Designing a minibinder for a bacterial HIT domain-containing protein

Target sequence: MSDECIFCKIIKGEIPCNKVLENDKFLAFHDINPVTKVHILVIPKNHVANIAHLTEEKAAYVEGILPFIKDVAKEAGLSADGYRVVFNTGAKAGQSVFHLHAHILGGQELGWPEI

Starting binder sequence: SAYGLSAEAYERLMLMQAALITKLKKNGYYTPELQKMNLLSDDAEEYIKKNAPEIYEDLKEFREERKKAKAAQ

Here is the predicted structure of the unmutated complex.
Amino acid sequence: MSDECIFCKIIKGEIPCNKVLENDKFLAFHDINPVTKVHILVIPKNHVANIAHLTEEKAAYVEGILPFIKDVAKEAGLSADGYRVVFNTGAKAGQSVFHLHAHILGGQELGWPEI
Amino acid sequence: SAYGLSAEAYERLMLMQAALITKLKKNGYYTPELQKMNLLSDDAEEYIKKNAPEIYEDLKEFREERKKAKAAQ
């Protein structure tokens, strides 16, 4: 766990968050800088920088993340209308915090991105 | 930085959000409906303005601080 990682500080309780859901492996909280009406971050409690850093040993850090995301989306009221799940891998892909996280985006009409 | 925020600005905004949530809980306004919203969303502003007007000034300060943090990029 990195002492300089903001998400690790949130996991440790050193910085509070607007929590949505939590289990033994994952934490979901509202993004402080939302881009959609509902914008939630889902993070593994064990630190890994992003998908590209998932070694064989670290694969367990994200095991069960998709079922957890489903539960988070349900808790946030997104099940019927739908939502988008995004993992940004690397700075050029828009990753700013190097602790693996999924964005859950919803609560409104979502356009297809023109990248 | 997260969406154009420095790490320091991100941490500061998270702490302001925590203080706002604490105040909403203490006064009985942190309802299930509000919990489904990002507090910096327009829907949350409308909800708090209508349902918790005495806390609305704290929300306006939070929203202004986020604007300043984005502008400092």

All structures and binding effects described here are computed predictions, not experimental findings.

1. Arg66Trp changes a residue in the binder's fourth helix that hydrogen-bonds to target Asn33. The interaction is predicted to gain strength over the starting design. Tryptophan still makes a hydrogen bond to Asn33 and also rests against it, so the benefit probably comes from a broad ring that adds surface contact while retaining a donor. This variant becomes the current lead.

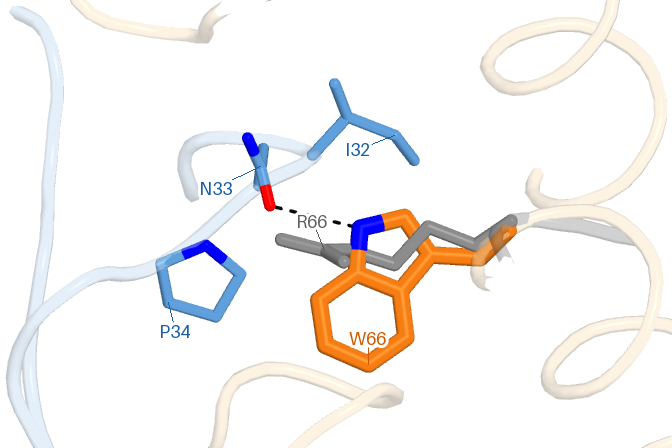
Arg66Trp beside target Ile32, Asn33 and Pro34, with the old side chain gray, the new one orange and target residues blue. In every panel, a dashed line is a polar contact in that particular model; the text goes by what most predictions agree on, which may be fewer bonds.

2. Glu11Ala and Ile21Leu alter first-helix residues that lie against target Ile15 and Asn18, respectively, while Lys70Arg alters a fourth-helix residue that grazes target Asn33. The prediction is reduced binding, so the lead stays. Leu21 and Arg70 behave much like their predecessors, but Ala11 has no lasting contact. The shortened side chain is the likeliest cause, though it is not tested alone.

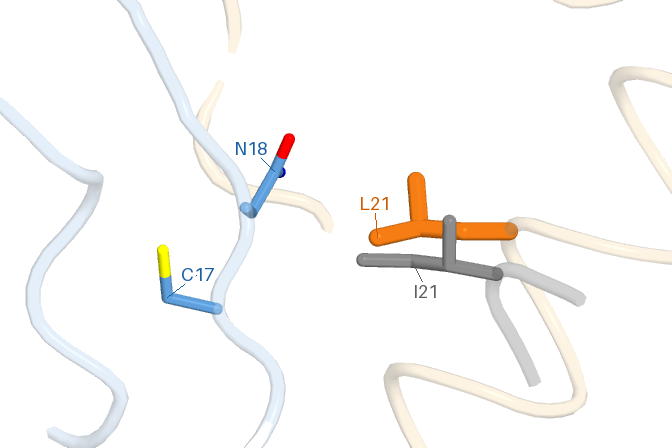
Ile21Leu with target Cys17 and Asn18.

3. Ile21Val and the loop mutation Tyr30Gln replace the residues that touch and hydrogen-bond to target Asn18. Asn38Val replaces a loop residue that contacts target His30 and Pro34 and hydrogen-bonds to His30 and the backbones of Asp31 and His39. The effect is to reduce predicted binding sharply, and the lead is unchanged. No reliable bound structure emerges. Valine cannot make asparagine's side-chain hydrogen bonds, which may matter, but any of the mutations could contribute.

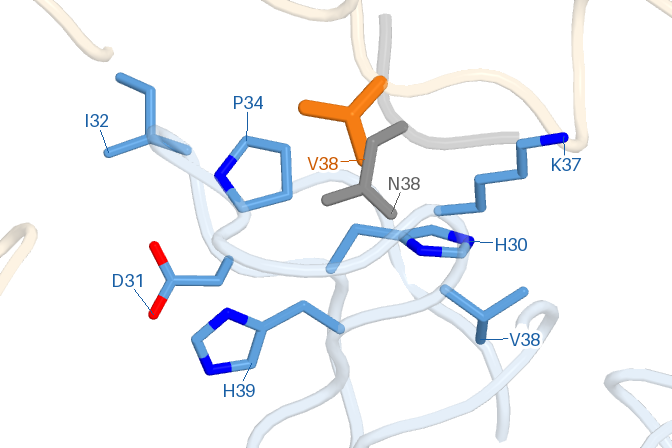
Asn38Val among target His30, Asp31, Ile32, Pro34 and His39.

4. Ile21Leu now appears alone, at the first-helix position lying against target Asn18. This binder is predicted to engage the target about as tightly as the current lead, which is kept. Leucine makes the same contact, so either isomer seems to serve. The loss in variant 2 therefore more likely came from Glu11Ala or Lys70Arg.

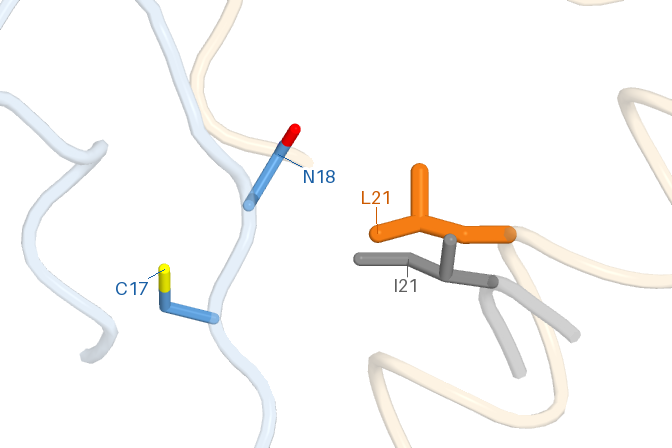
Ile21Leu next to target Cys17 and Asn18.

5. Leu5Phe changes a loop residue that only brushes target Ile32 and Asn33. With it come Ile21Leu, facing target Asn18, and Leu40Val, at a loop residue touching target Ile32. The modelled interaction is stronger than the current lead's, and all three mutations are carried forward. Phe5 settles against Ile32 and Asn33, Leu21 stays on Asn18, and Val40 meets target Pro34. Binder Trp66 gains a hydrogen bond to the Ile32 backbone, while binder Leu13 and Asn38 give up some contacts. The larger ring at position 5 plausibly fills empty space, but the credit belongs to the set.

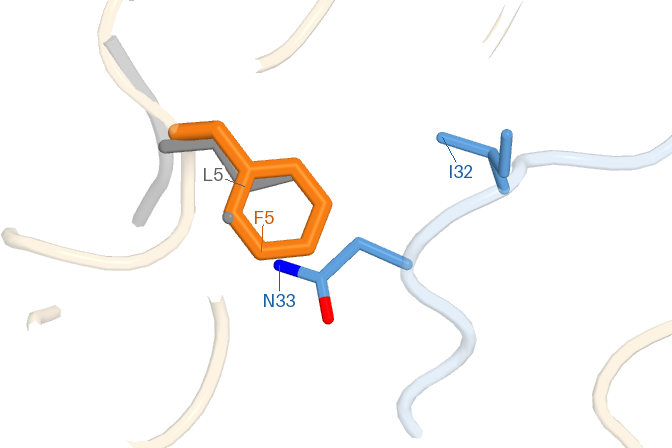
Leu5Phe with target Ile32 and Asn33.

6. Glu11Asn replaces a glutamate that, in the current lead, forms a salt bridge with target Lys9 and touches Ile15. Met37Thr changes a loop residue at the fringe of target Asn18 and His30. Predicted binding falls steeply, and neither mutation is kept. Asn11 touches target Ile6 instead, and Thr37 makes a backbone hydrogen bond to Asn18. A shorter, neutral residue cannot replace the charge pair, which may explain part of the loss.

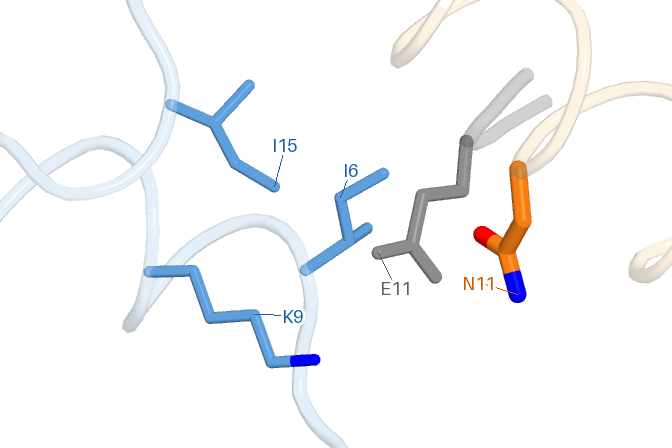
Glu11Asn with target Ile6, Lys9 and Ile15.

7. Met14Phe changes a first-helix residue nestled among target Ile10, Ile15, Cys17 and Ile32. It greatly weakens predicted binding, so methionine stays. The ring retains Ile10 and Ile32 and reaches target Ile6 and Phe29, but leaves Ile15 and Cys17. Both side chains are hydrophobic, so shape is the likely issue: a flexible chain can follow a pocket that a rigid ring fits poorly.

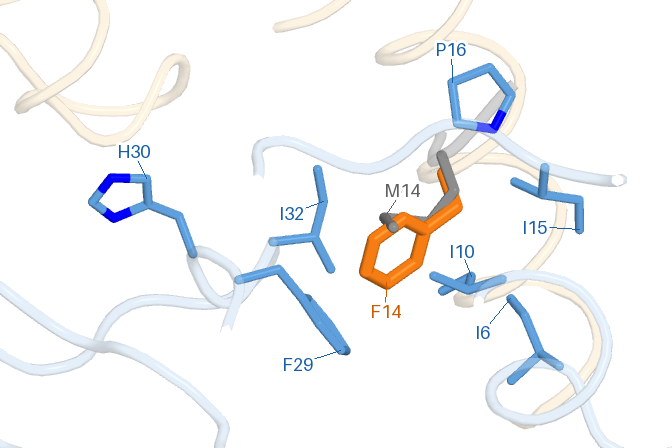
Met14Phe among target Ile6, Ile10, Ile15, Phe29 and Ile32.

8. Phe5Ser replaces the ring lying against target Ile32 and Asn33, and Gln35His changes a second-helix residue with a backbone hydrogen bond to target His30. This binder is expected to hold the target less tightly than the current lead and is set aside. His35 keeps the backbone bond and adds contacts and hydrogen bonds with target Val20 and Glu75, while Ser5 loses touch with the target. The missing ring may outweigh those polar gains.

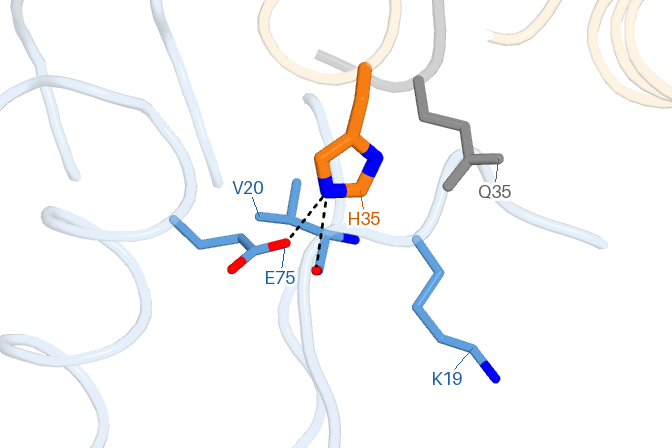
Gln35His with target Lys19, Val20 and Glu75.

9. Ala7Pro changes a residue at the start of the first helix that scarcely reaches target Ile6. The interaction keeps about the same predicted strength, and the lead stands. Pro7 makes no steady contact, and proline is often tolerated in a helix's first turn. Binder Tyr3 loses its backbone hydrogen bond to target Asn33, and binder Asp43 its salt bridge with target Lys37, suggesting that neither is essential.

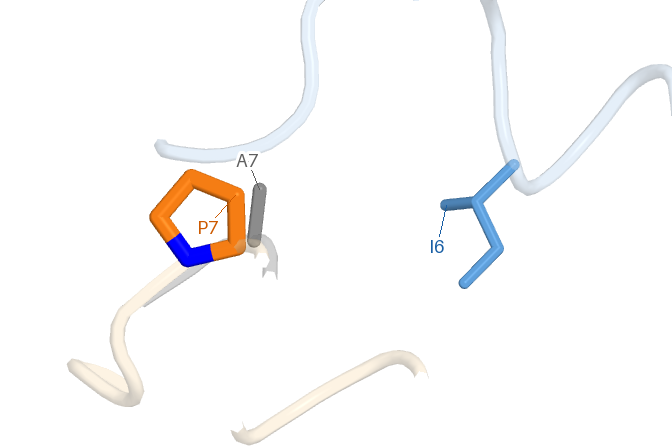
Ala7Pro near target Ile6.

10. Leu39Phe changes a loop residue that skims target Asn18, and Gln73Ala changes the binder's last residue, which hydrogen-bonds to target Asn33. The prediction is much weaker binding, and both are dropped. Phe39 still only skims Asn18, and Ala73 makes no stable contact. The lost hydrogen bond may play a part, but the contacts do not explain so large a decline.

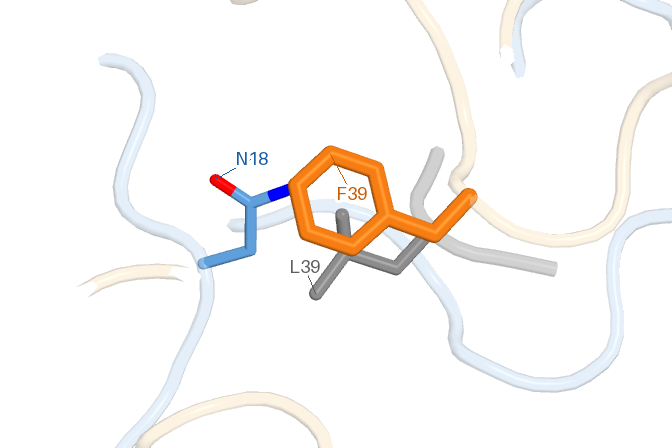
Leu39Phe near target Asn18.

11. Glu11Gly replaces the partner of target Lys9 and Ile15, and Gln35Arg the residue backbone-bonded to target His30. Phe62Ser replaces a fourth-helix ring resting on target Ile32. Together they reduce predicted binding severely, so the lead remains. The complex cannot be modelled with confidence. Losing a charge pair and a hydrophobic ring, and putting glycine in a helix, are all plausible causes.

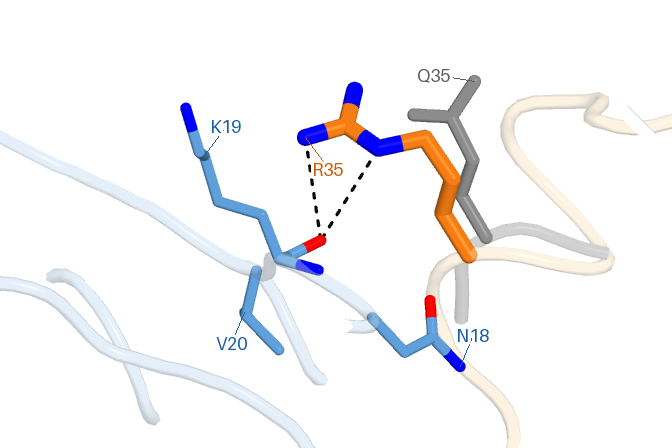
Gln35Arg with target Asn18, Lys19 and Val20.

12. Leu15Ile changes a first-helix residue with no steady target contact. Leu21Gln changes the residue against target Asn18, and Met37Tyr one that brushes target Asn18 and His30. The binder is predicted to engage less tightly than the current lead and is not kept. Ile15 of the binder reaches target Pro16, Gln21 adds a hydrogen bond to Asn18, and Tyr37 makes no lasting contact. Binder Glu11 loses its salt bridge with target Lys9, a possible cost that the new contacts fail to repay.

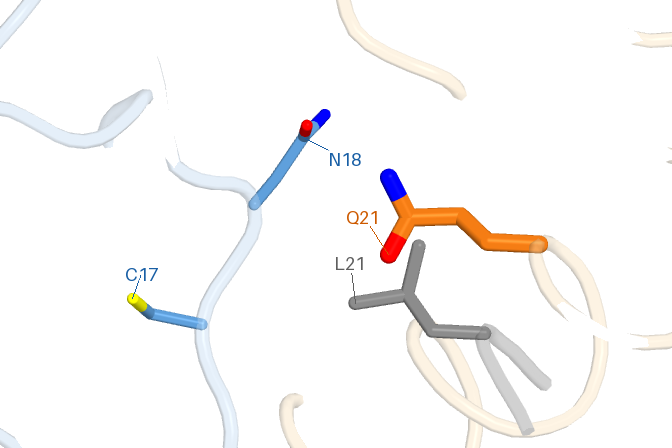
Leu21Gln with target Cys17 and Asn18.

13. Phe5Glu is a single mutation of the loop residue covering target Ile32 and Asn33. The modelled interaction is far weaker than the current lead's, so phenylalanine stays. Glu5 makes no steady contact, and binder Tyr3 and Lys70 lose their hydrogen bonds to Asn33. A carboxylate is a poor partner for isoleucine, and together with the serine in variant 8 this suggests that position 5 needs hydrophobic bulk.

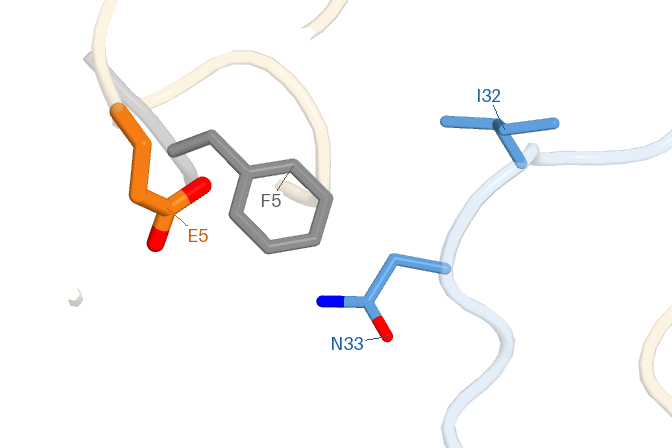
Phe5Glu with target Ile32 and Asn33.

14. Met14Ile changes the residue among target Ile10, Ile15, Cys17 and Ile32. Leu39Asn changes one at the edge of target Asn18, and Lys70Thr one hydrogen-bonded to target Asn33. Predicted binding drops sharply, and the lead holds. There is no trustworthy bound structure to inspect. Branched isoleucine may fit the pocket poorly, as phenylalanine seemed to, but the other mutations could also be responsible.

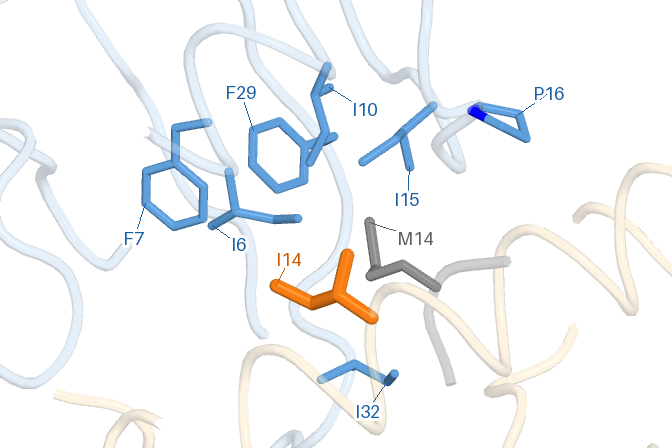
Met14Ile among target Ile6, Ile10, Ile15, Phe29 and Ile32.

15. Glu11Tyr replaces the glutamate that pairs with target Lys9 and touches Ile15. Lys36Tyr changes a second-helix residue that grazes target His30 and Glu75. The pair strongly reduces predicted binding and is discarded. Tyr36 lies against target Glu75, Ala76 and Gly77, while Tyr11 retains Ile15 but cannot form the salt bridge. Every variant replacing Glu11 has fared worse, which hints that its charge matters, although each carried other mutations.

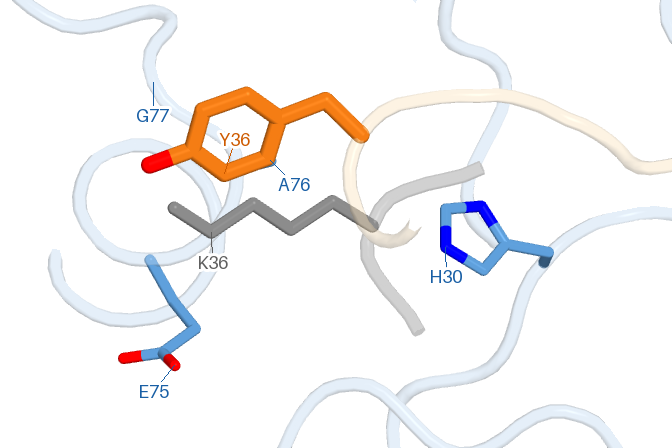
Lys36Tyr with target His30, Glu75, Ala76 and Gly77.

16. Gln17Tyr changes a first-helix residue touching target Ile32, and Gln35Ile changes the one backbone-bonded to target His30. This binder is expected to engage far less tightly than the current lead, which remains in place. No dependable complex is obtained, so contacts offer no explanation. Tyrosine might crowd Ile32, or branched isoleucine might disturb the local backbone.

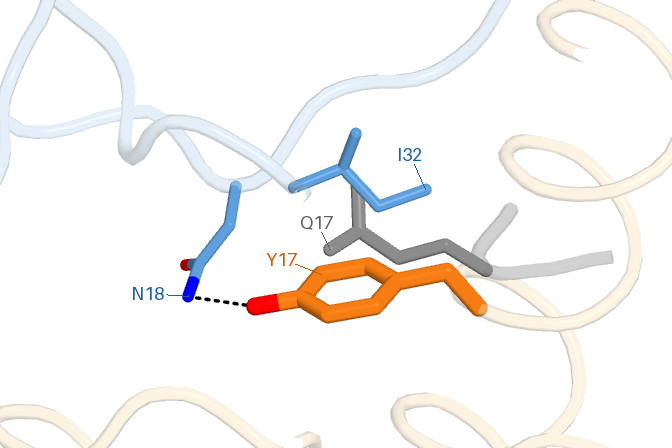
Gln17Tyr with target Asn18 and Ile32.

17. Leu15His changes the first-helix leucine that lacks a steady contact, and Val40Asp changes the loop residue against target Pro34. The interaction loses a great deal of predicted strength, and neither mutation is retained. His15 reaches target Pro16, but Asp40 only brushes Ile32 and Pro34, and binder Tyr30 loses its hydrogen bond to target Asn18. Placing a charge beside a nonpolar patch is a likely cost, though histidine may contribute.

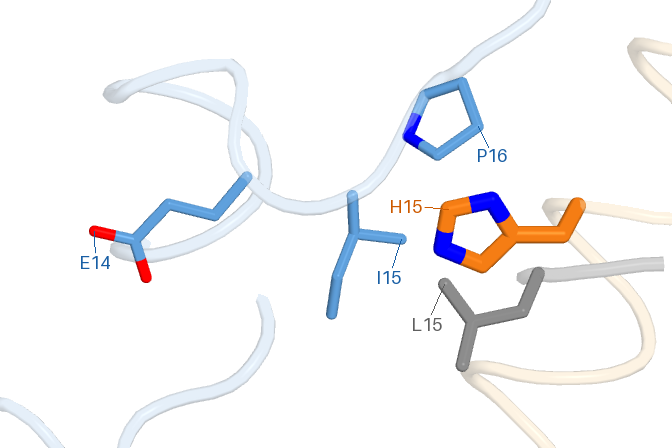
Leu15His with target Glu14, Ile15 and Pro16.

18. Leu15Met, in the first helix, and Glu57Lys, in the fourth, both change residues without steady target contacts. The prediction is enhanced binding, and this variant becomes the current lead. Met15 lies against target Pro16, while Lys57 stays off the interface. Binder Tyr3, Tyr10 and Lys36 gain contacts with target Val97, Ile10 and Ala76, respectively, while binder Met14 leaves Ile10. Isoleucine and histidine at position 15 also reached Pro16 in weaker variants, so that contact alone is no explanation. Methionine's flexibility or the charge reversal at position 57 could be helping.

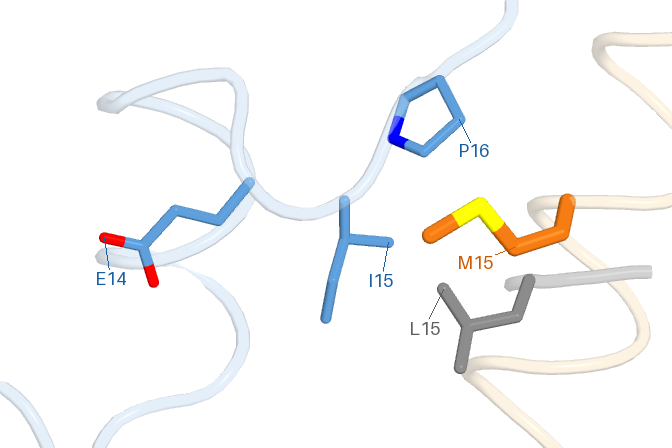
Leu15Met with target Glu14, Ile15 and Pro16.

Variant 18 is the best design overall, carrying Leu5Phe, Leu15Met, Ile21Leu, Leu40Val, Glu57Lys and Arg66Trp. Its interface is modelled with confidence, and it is predicted to bind far better than the starting design.

Final binder sequence: SAYGFSAEAYERLMMMQAALLTKLKKNGYYTPELQKMNLVSDDAEEYIKKNAPEIYKDLKEFREEWKKAKAAQ

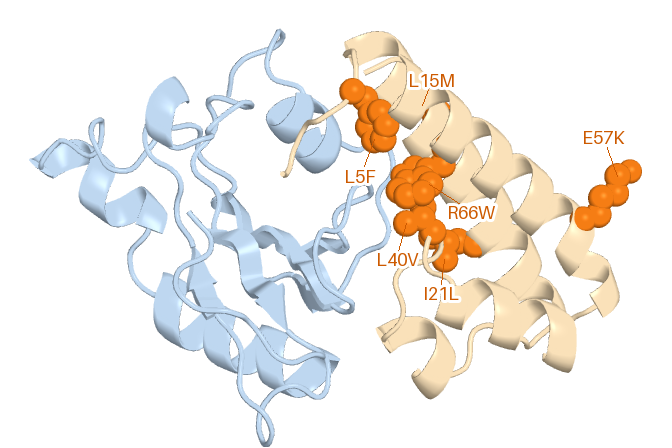
The final complex, with the target pale blue, the binder pale orange and side chains that differ from the start as orange spheres.

The predictions favor a binder that surrounds the target loop from Ile32 to Pro34 with largely nonpolar side chains. Aromatic rings at binder positions 5, 10, 62 and 66 gather around Ile32 and Asn33, with Trp66 also supplying a hydrogen bond, and a small hydrophobic residue at position 40 covers Pro34. Along the first helix, they favor flexible methionine at position 14, against target Ile15, Cys17 and Ile32, and either leucine or isoleucine at position 21. The support for single choices is firmest for Phe5, Met14 and Trp66, while Met15 helps only as part of a tested pair.

The favored designs also keep their polar contacts: binder Glu11 with target Lys9, Tyr30 with Asn18, the Gln35 backbone bond with His30, and Asn38 with the Asp31 backbone. This evidence is less direct, because those positions change only in combinations. The predictions argue against small polar or acidic residues at position 5, a rigid ring at position 14 and, more tentatively, a charge at position 40. New contacts at the rim do not appear to make up for disturbing these central ones.